# Side-chain replacements in a minibinder for a Streptomyces SCP2 protein

The target is an SCP2 sterol-binding domain-containing protein from Streptomyces.

Target sequence: MVAADLRNDAERSLDQLFDWCCAGTGARPPGRPGVFRFVVTTPTGTRTRYVTSTDEGASVLRTAPCPPNSTVTVSQEDLTRLVLGDLRGSLAFATGALQIEGDVFLAMTWIDQLRRGL

Starting binder sequence: SPIGQIAQLEGEIEAYERGILKDVADAKETVKKIDEVLKEDPAAAGNPNGQPELKRLLKKLGRLDRSLWNGLSEAVEKWDEIKELEAML

A model of the two together, with the target as the first chain:
Amino acid sequence: MVAADLRNDAERSLDQLFDWCCAGTGARPPGRPGVFRFVVTTPTGTRTRYVTSTDEGASVLRTAPCPPNSTVTVSQEDLTRLVLGDLRGSLAFATGALQIEGDVFLAMTWIDQLRRGL
Amino acid sequence: SPIGQIAQLEGEIEAYERGILKDVADAKETVKKIDEVLKEDPAAAGNPNGQPELKRLLKKLGRLDRSLWNGLSEAVEKWDEIKELEAML
């Protein structure tokens, strides 16, 4: 029960974080559309989420709608700090807290725009 | 013309992309040098202003971070301008 509750709390917290990020971009997020695969390390294991960003808005999915433009690897703690504005995406990438494969430029523009919305 | 303006904006975005990727490489190298200084003088982590090289590197990292943030913001603004011009076609 306790381990299952902690796992469910971590999943809920991660989903709430992504929902908040996507809601913060509004109806028409700035920049170019993209699909971003987020590989998030949590205390109970690695979790994958896909963020789609289109002219109609952003949303989070458990499965890829199409091949992602970028894959972003980050801890849940650091992702929370990025979203809250306590950690900048560019600096996180430089230090290795955030790893980006694929289209680095597109991913960085999207990640740093989340902080500006707050 | 809108087509010509779009082409110019695309060129500007490409220049920002090159500059941003260069600044990222410079920031990663700066972080590496900070790690080297702290390996040689671990006590400097608690008093960075007392270690001149660490102070210089942290100041450089701050400038690179601001340059990256500004460049990313400019690129997004130019993408939005392209969207507006494309809507006129």

All structures and binding outcomes here are computed, not measured.

## 1. Glu17Phe

Is the Glu17Phe design a poorer binder than the starting design?

Prediction: Yes, a far poorer one. In the binder's first helix, Glu17 rests against the target's Phe105, near the similarly charged Asp103. Phenylalanine removes that charge, but the design has no reliable modelled pose, so contacts cannot explain the loss.

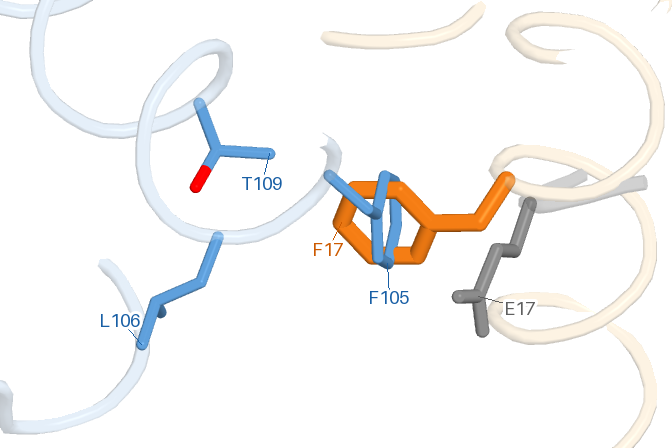
Glu17Phe overlaid on the starting pose, with the old side chain gray, the new one orange, and target Phe105, Leu106 and Thr109 blue. Throughout, dashed lines are the polar contacts of just the one model drawn; only those that persist from model to model count as bonds in the text.

## 2. Asp65Tyr

How does Asp65Tyr alter the interaction with the target?

Prediction: It is greatly diminished. Asp65, in the binder's third helix, forms a salt bridge with target Arg88 and a hydrogen bond to target Ser90. The new pose is uncertain, but bulky, neutral tyrosine cannot keep the salt bridge, a likely cost.

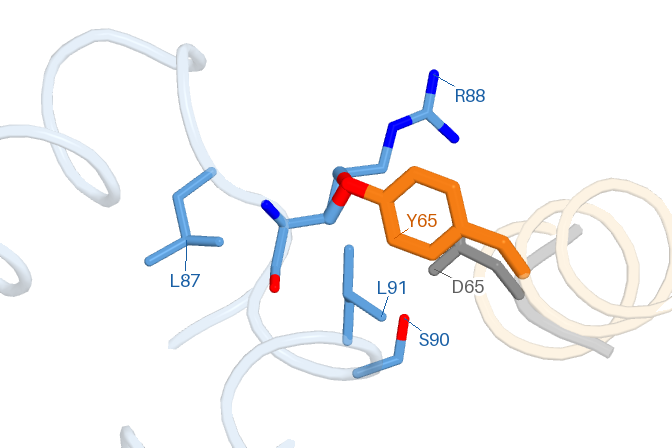
Asp65Tyr beside target Leu87, Arg88, Ser90 and Leu91.

## 3. Glu17Ile

Where does Glu17Ile land relative to the current lead, still the starting design?

Prediction: Far below it. A second hydrophobic side chain replaces the glutamate beside target Phe105, and again no dependable pose emerges. Perhaps this position needs a flexible side chain with a polar tip, despite its aromatic neighbour.

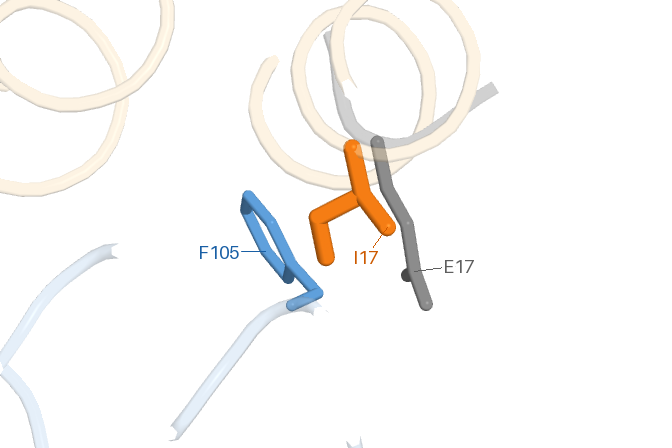
Glu17Ile overlaid on the starting pose, beside target Phe105.

## 4. Asp65Gln

Does Asp65Gln make a poorer binder than the current lead?

Prediction: Yes, much poorer. Glutamine could in principle hydrogen-bond to target Ser90, as aspartate does, but its placement is unresolved. Both neutral replacements fare badly, suggesting that a compact negative charge opposite target Arg88 matters.

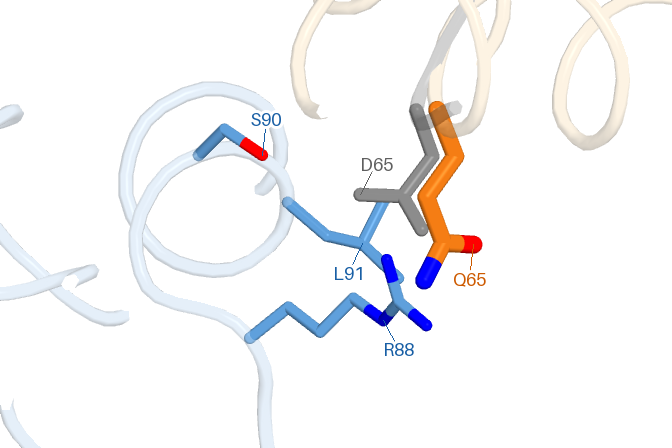
Asp65Gln with target Arg88, Ser90 and Leu91.

## 5. Ser73Asp and Trp79Tyr

What do Ser73Asp and Trp79Tyr together do to the interaction?

Prediction: They diminish it. Binder position 73 trades a hydrogen bond to target Arg116 for a salt bridge, but brings negative charge near target Asp112. Binder Tyr79 keeps tryptophan's contacts with target Gly31, Arg32 and Phe105 while losing Leu106 and Thr109. Repulsion, reduced packing or both could be responsible.

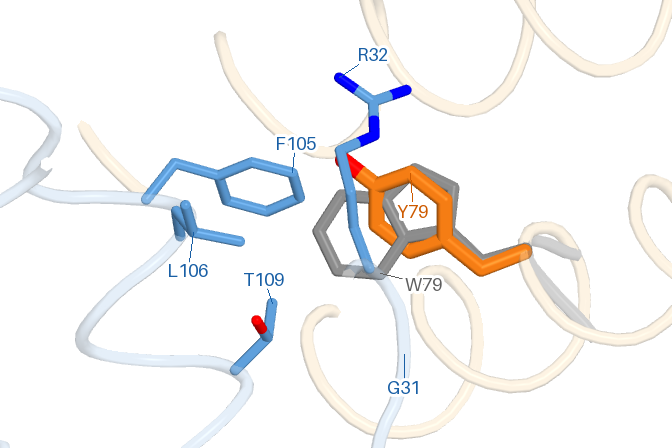
Trp79Tyr among target Gly31, Arg32, Phe105, Leu106 and Thr109.

## 6. Ile82Leu

Where does Ile82Leu stand against the current lead?

Prediction: Below it. Near the end of the binder's third helix, either side chain only grazes target Arg32. The contacts do not account for the decline.

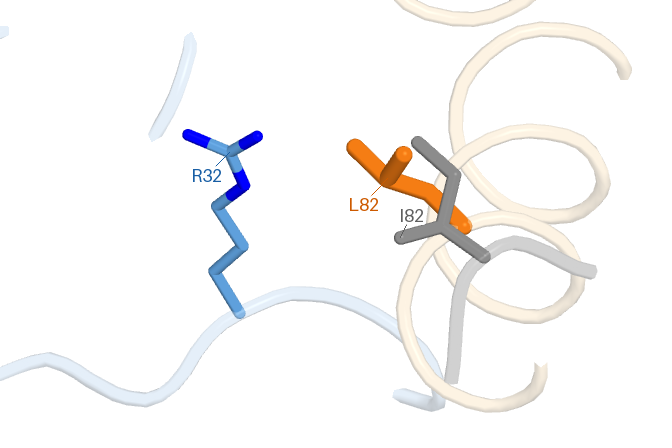
Ile82Leu near target Arg32.

## 7. Leu72Ser

Is the Leu72Ser design a weaker binder than the current lead?

Prediction: Yes, it is weaker. Binder Leu72 sits mid-interface against target Phe105, Met108, Thr109 and Asp112. The serine design cannot be placed with confidence, but such a small, polar side chain probably leaves this partly hydrophobic patch poorly covered.

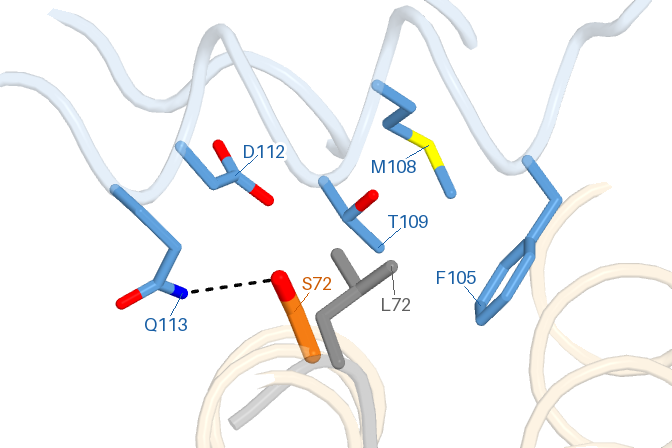
Leu72Ser facing target Phe105, Met108, Thr109 and Asp112.

## 8. Tyr16Leu and Glu84Gln

How does pairing Tyr16Leu with Glu84Gln change the interaction?

Prediction: It is enhanced. Neither position 16 in the binder's first helix nor 84 in its third touches the target consistently, before or after. Contacts offer no explanation, and neither replacement can take the credit alone. Both pass into the current lead.

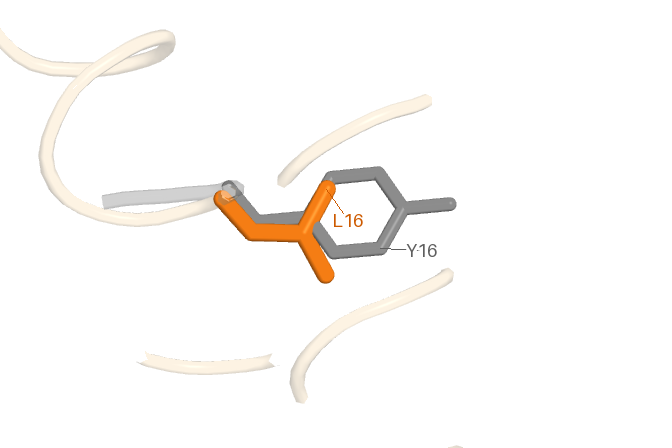
Tyr16Leu, with no target residue near enough to show.

## 9. Trp79Asp

Where does Trp79Asp land relative to the current lead?

Prediction: Far below it. Binder Trp79 spans the target's loop residues Gly31 and Arg32 and its helical Phe105, Leu106 and Thr109. Aspartate yields no trustworthy pose. Presumably a short, charged group cannot stand in for that broad ring.

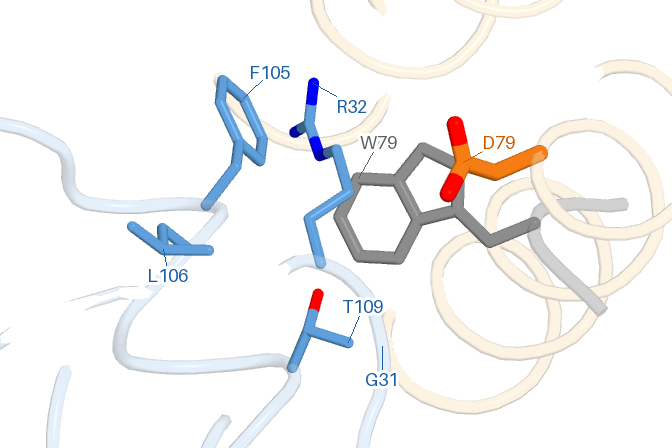
Trp79Asp with target Gly31, Arg32, Phe105, Leu106 and Thr109.

## 10. Ile20Val

Is the Ile20Val design a poorer binder than the current lead?

Prediction: No, it is a better one. The smaller valine keeps this first-helix position against target Phe105. Elsewhere, binder Ile13, Asp65 and Trp69 lose contact with target Phe105, Leu91 and Asp112, respectively. Those losses do not explain a gain, though the binder may settle differently. Val20 is carried forward.

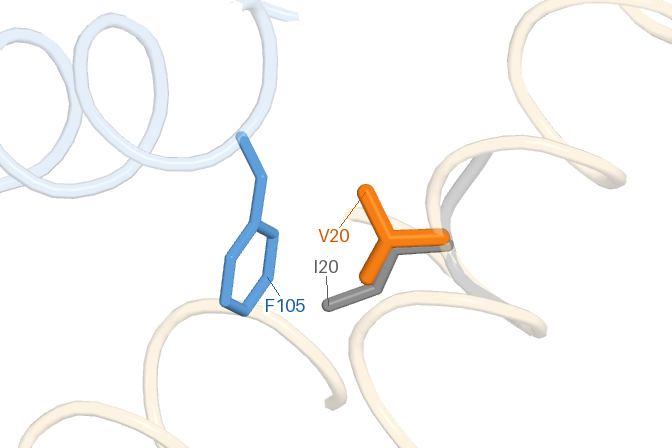
Ile20Val against target Phe105.

## 11. Leu68Ile

What does Leu68Ile do to the interaction?

Prediction: It enhances it. Both isomers lie against target Ser90 from the binder's third helix. Isoleucine branches closer to the backbone and may fit more snugly, although the unchanged contact cannot confirm this. Ile68 joins the current lead.

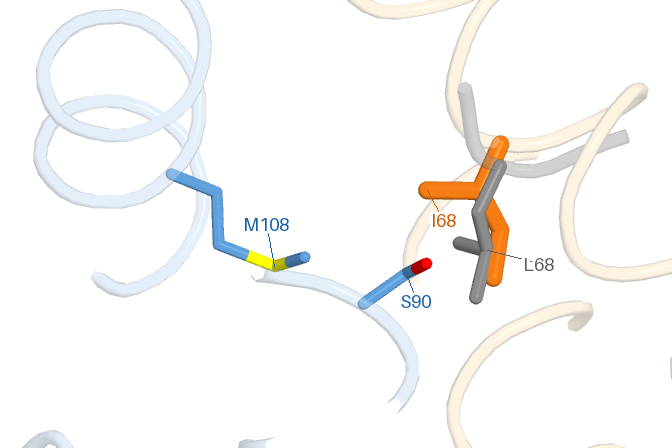
Leu68Ile beside target Ser90 and Met108.

## 12. Val24Leu

Where does Val24Leu place against the current lead?

Prediction: Above it. Position 24, in the binder's first helix, meets target Phe93 and Met108 with either side chain. Leucine's longer reach plausibly fills this hydrophobic patch more fully, and the replacement is kept.

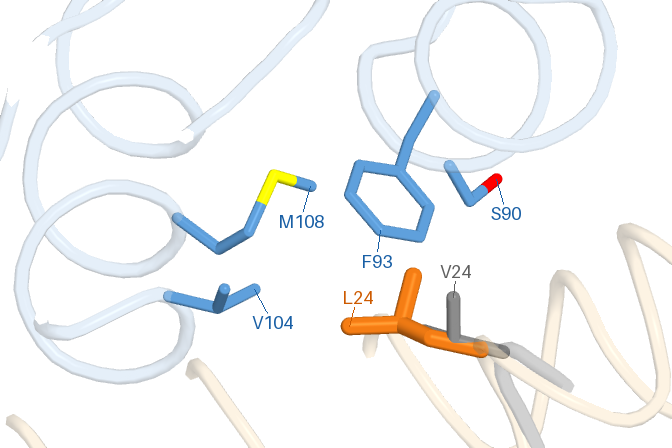
Val24Leu among target Ser90, Phe93, Val104 and Met108.

## 13. Trp69Ser and Leu72Arg

Do Trp69Ser and Leu72Arg together make a poorer binder than the current lead?

Prediction: Yes, a poorer one. Binder Ser69 gives up tryptophan's packing on target Arg115 and merely brushes Arg88. Binder Arg72 gains a salt bridge with target Asp112 and keeps Thr109, but loses Phe105 and Met108.

Elsewhere, binder Leu24 reaches target Ser90, while binder Trp79 gains a hydrogen bond to the backbone of target Gly31 and leaves Phe105 and Thr109. Lost packing may outweigh the new polar bonds, but this design cannot separate the two replacements.

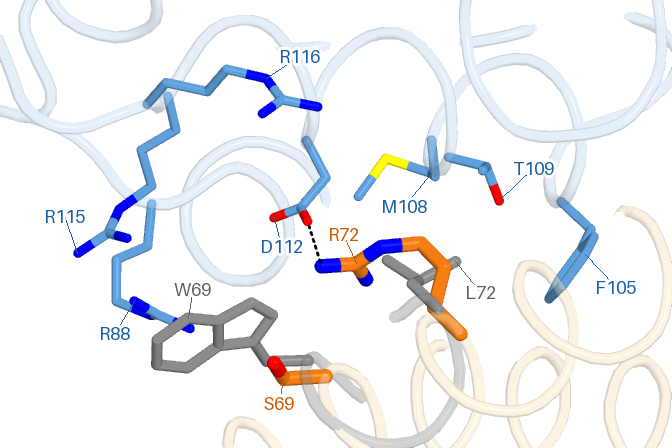
Leu72Arg and Trp69Ser with target Arg88, Phe105, Met108, Asp112 and Arg115.

## 14. Glu17Lys

How does Glu17Lys alter the interaction?

Prediction: It leaves it essentially unaltered. Lysine retains the contact with target Phe105 and removes the like-charge pairing with target Asp103, so that repulsion seems to cost little. The current lead keeps Glu17.

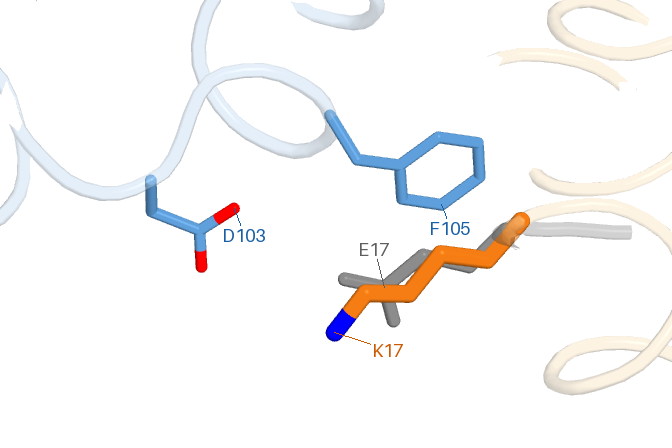
Glu17Lys near target Asp103 and Phe105.

## 15. Lys83Arg

Where does Lys83Arg land relative to the current lead?

Prediction: On par. Lys83, late in the binder's third helix, only skims target Pro30 and Asp55. Arginine rests on Pro30, hydrogen-bonds to the target backbone at Pro30 and Gly31, and forms a salt bridge with Asp55. Meanwhile binder Trp69 loses target Arg115. The added bonds may barely repay the cost of displacing water, and Lys83 stays.

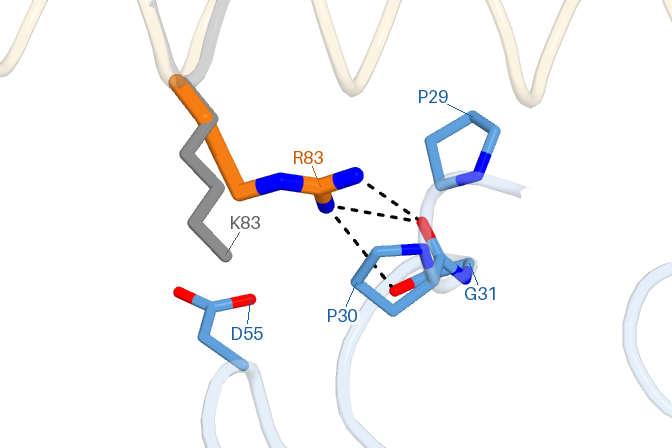
Lys83Arg beside target Pro29, Pro30, Gly31 and Asp55.

## 16. Glu17Arg

Is the Glu17Arg design a poorer binder than the current lead?

Prediction: No, a roughly equivalent one. Arginine, like glutamate, leans on target Phe105, and binder Val76 picks up target Pro30. Position 17 appears to accept long side chains of either charge. The current lead is unchanged.

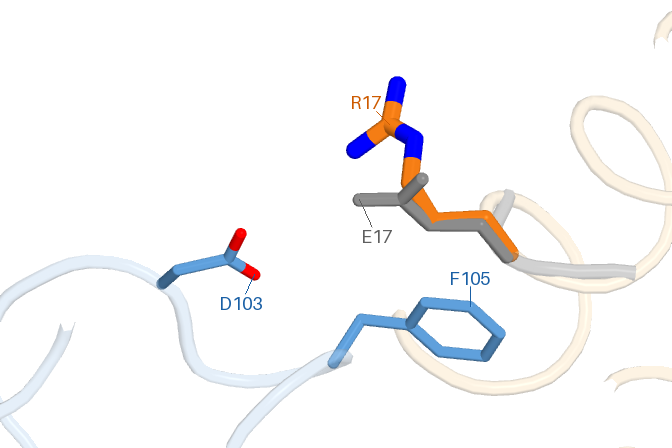
Glu17Arg near target Asp103 and Phe105.

## 17. Glu17Lys and Trp69Ser

How do Glu17Lys and Trp69Ser together affect the interaction?

Prediction: They leave it about the same. Binder Lys17 again meets target Phe105, while Ser69 exchanges packing on target Arg115 for glancing contact with Arg88 and Asp112. Neither is kept. Since Glu17Lys alone is neutral, Trp69 looks dispensable, which points to Leu72Arg as the likelier liability in design 13.

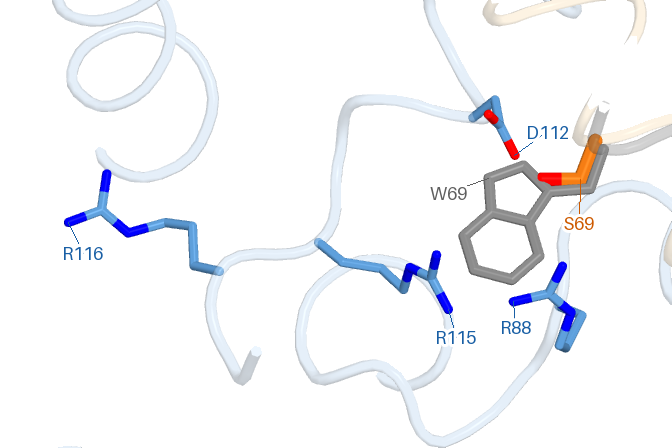
Trp69Ser with target Arg88, Asp112, Arg115 and Arg116.

## 18. Leu72Met

Where does Leu72Met stand against the current lead?

Prediction: Level with it. Methionine keeps target Met108, Thr109 and Asp112 but loses Phe105, and binder Trp69 slips away from target Arg115. A hydrophobic side chain of about leucine's size seems sufficient. The current lead retains Leu72.

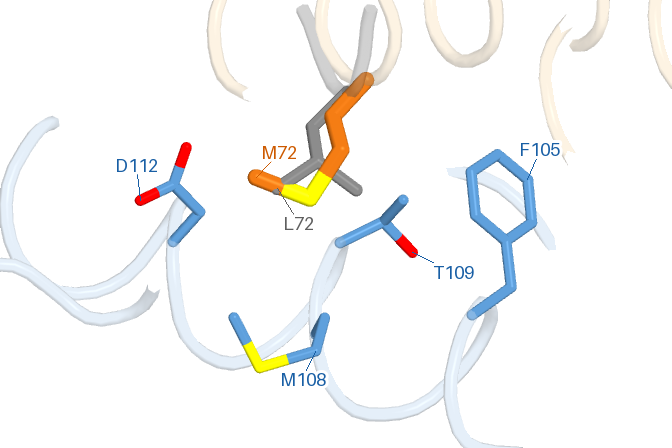
Leu72Met facing target Phe105, Met108, Thr109 and Asp112.

## 19. Trp69Tyr

Does Trp69Tyr make a poorer binder than the current lead?

Prediction: No, a comparable one. Tyrosine preserves the contact with target Arg115 and adds target Asp112. This fits a tolerant position, and the replacement is not carried forward.

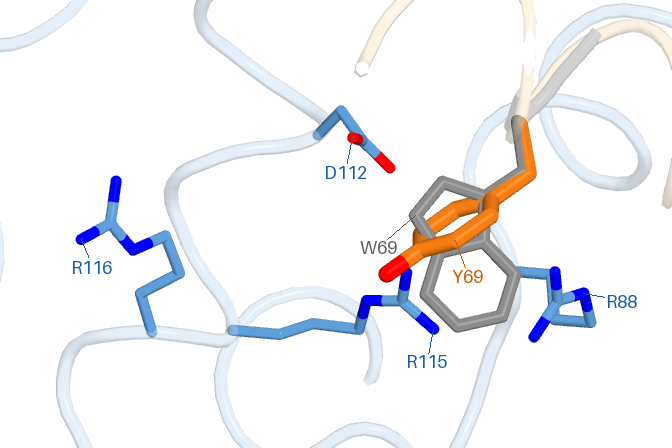
Trp69Tyr with target Arg88, Asp112, Arg115 and Arg116.

## What does this target want from a binder?

The best design overall is design 12, which carries Tyr16Leu, Ile20Val, Val24Leu, Leu68Ile and Glu84Gln. It is predicted to bind far better than the starting design, with a confidently modelled interface.

Final binder sequence: SPIGQIAQLEGEIEALERGVLKDLADAKETVKKIDEVLKEDPAAAGNPNGQPELKRLLKKLGRLDRSIWNGLSEAVEKWDEIKQLEAML

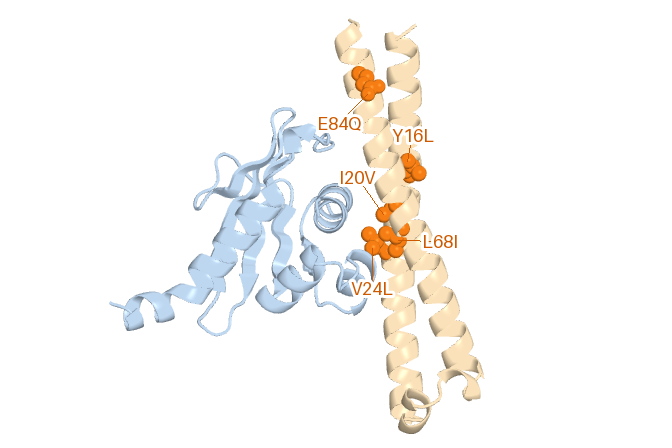
The final complex, with the target pale blue, the binder pale orange and side chains that differ from the start as orange spheres.

The predictions favor a binder whose first and third helices cover the target's Phe93, Phe105 and Met108 with well-fitted hydrophobic side chains. On the binder, that means valine at 20, leucine at 24, leucine or methionine at 72 and a broad tryptophan ring at 79. Alongside these, they favor binder Ile68 against target Ser90 and binder Asp65 paired with target Arg88. The binder's Ile82, and Leu16 with Gln84 as a pair, are also preferred, for reasons the contacts do not reveal.

They disfavor tyrosine or glutamine at binder position 65, serine and probably arginine at 72, aspartate at 79, and phenylalanine or isoleucine at 17, where a long side chain of either charge serves. Binder positions 69 and 83 tolerate the replacements tried, but extra contacts there bring no predicted gain in binding.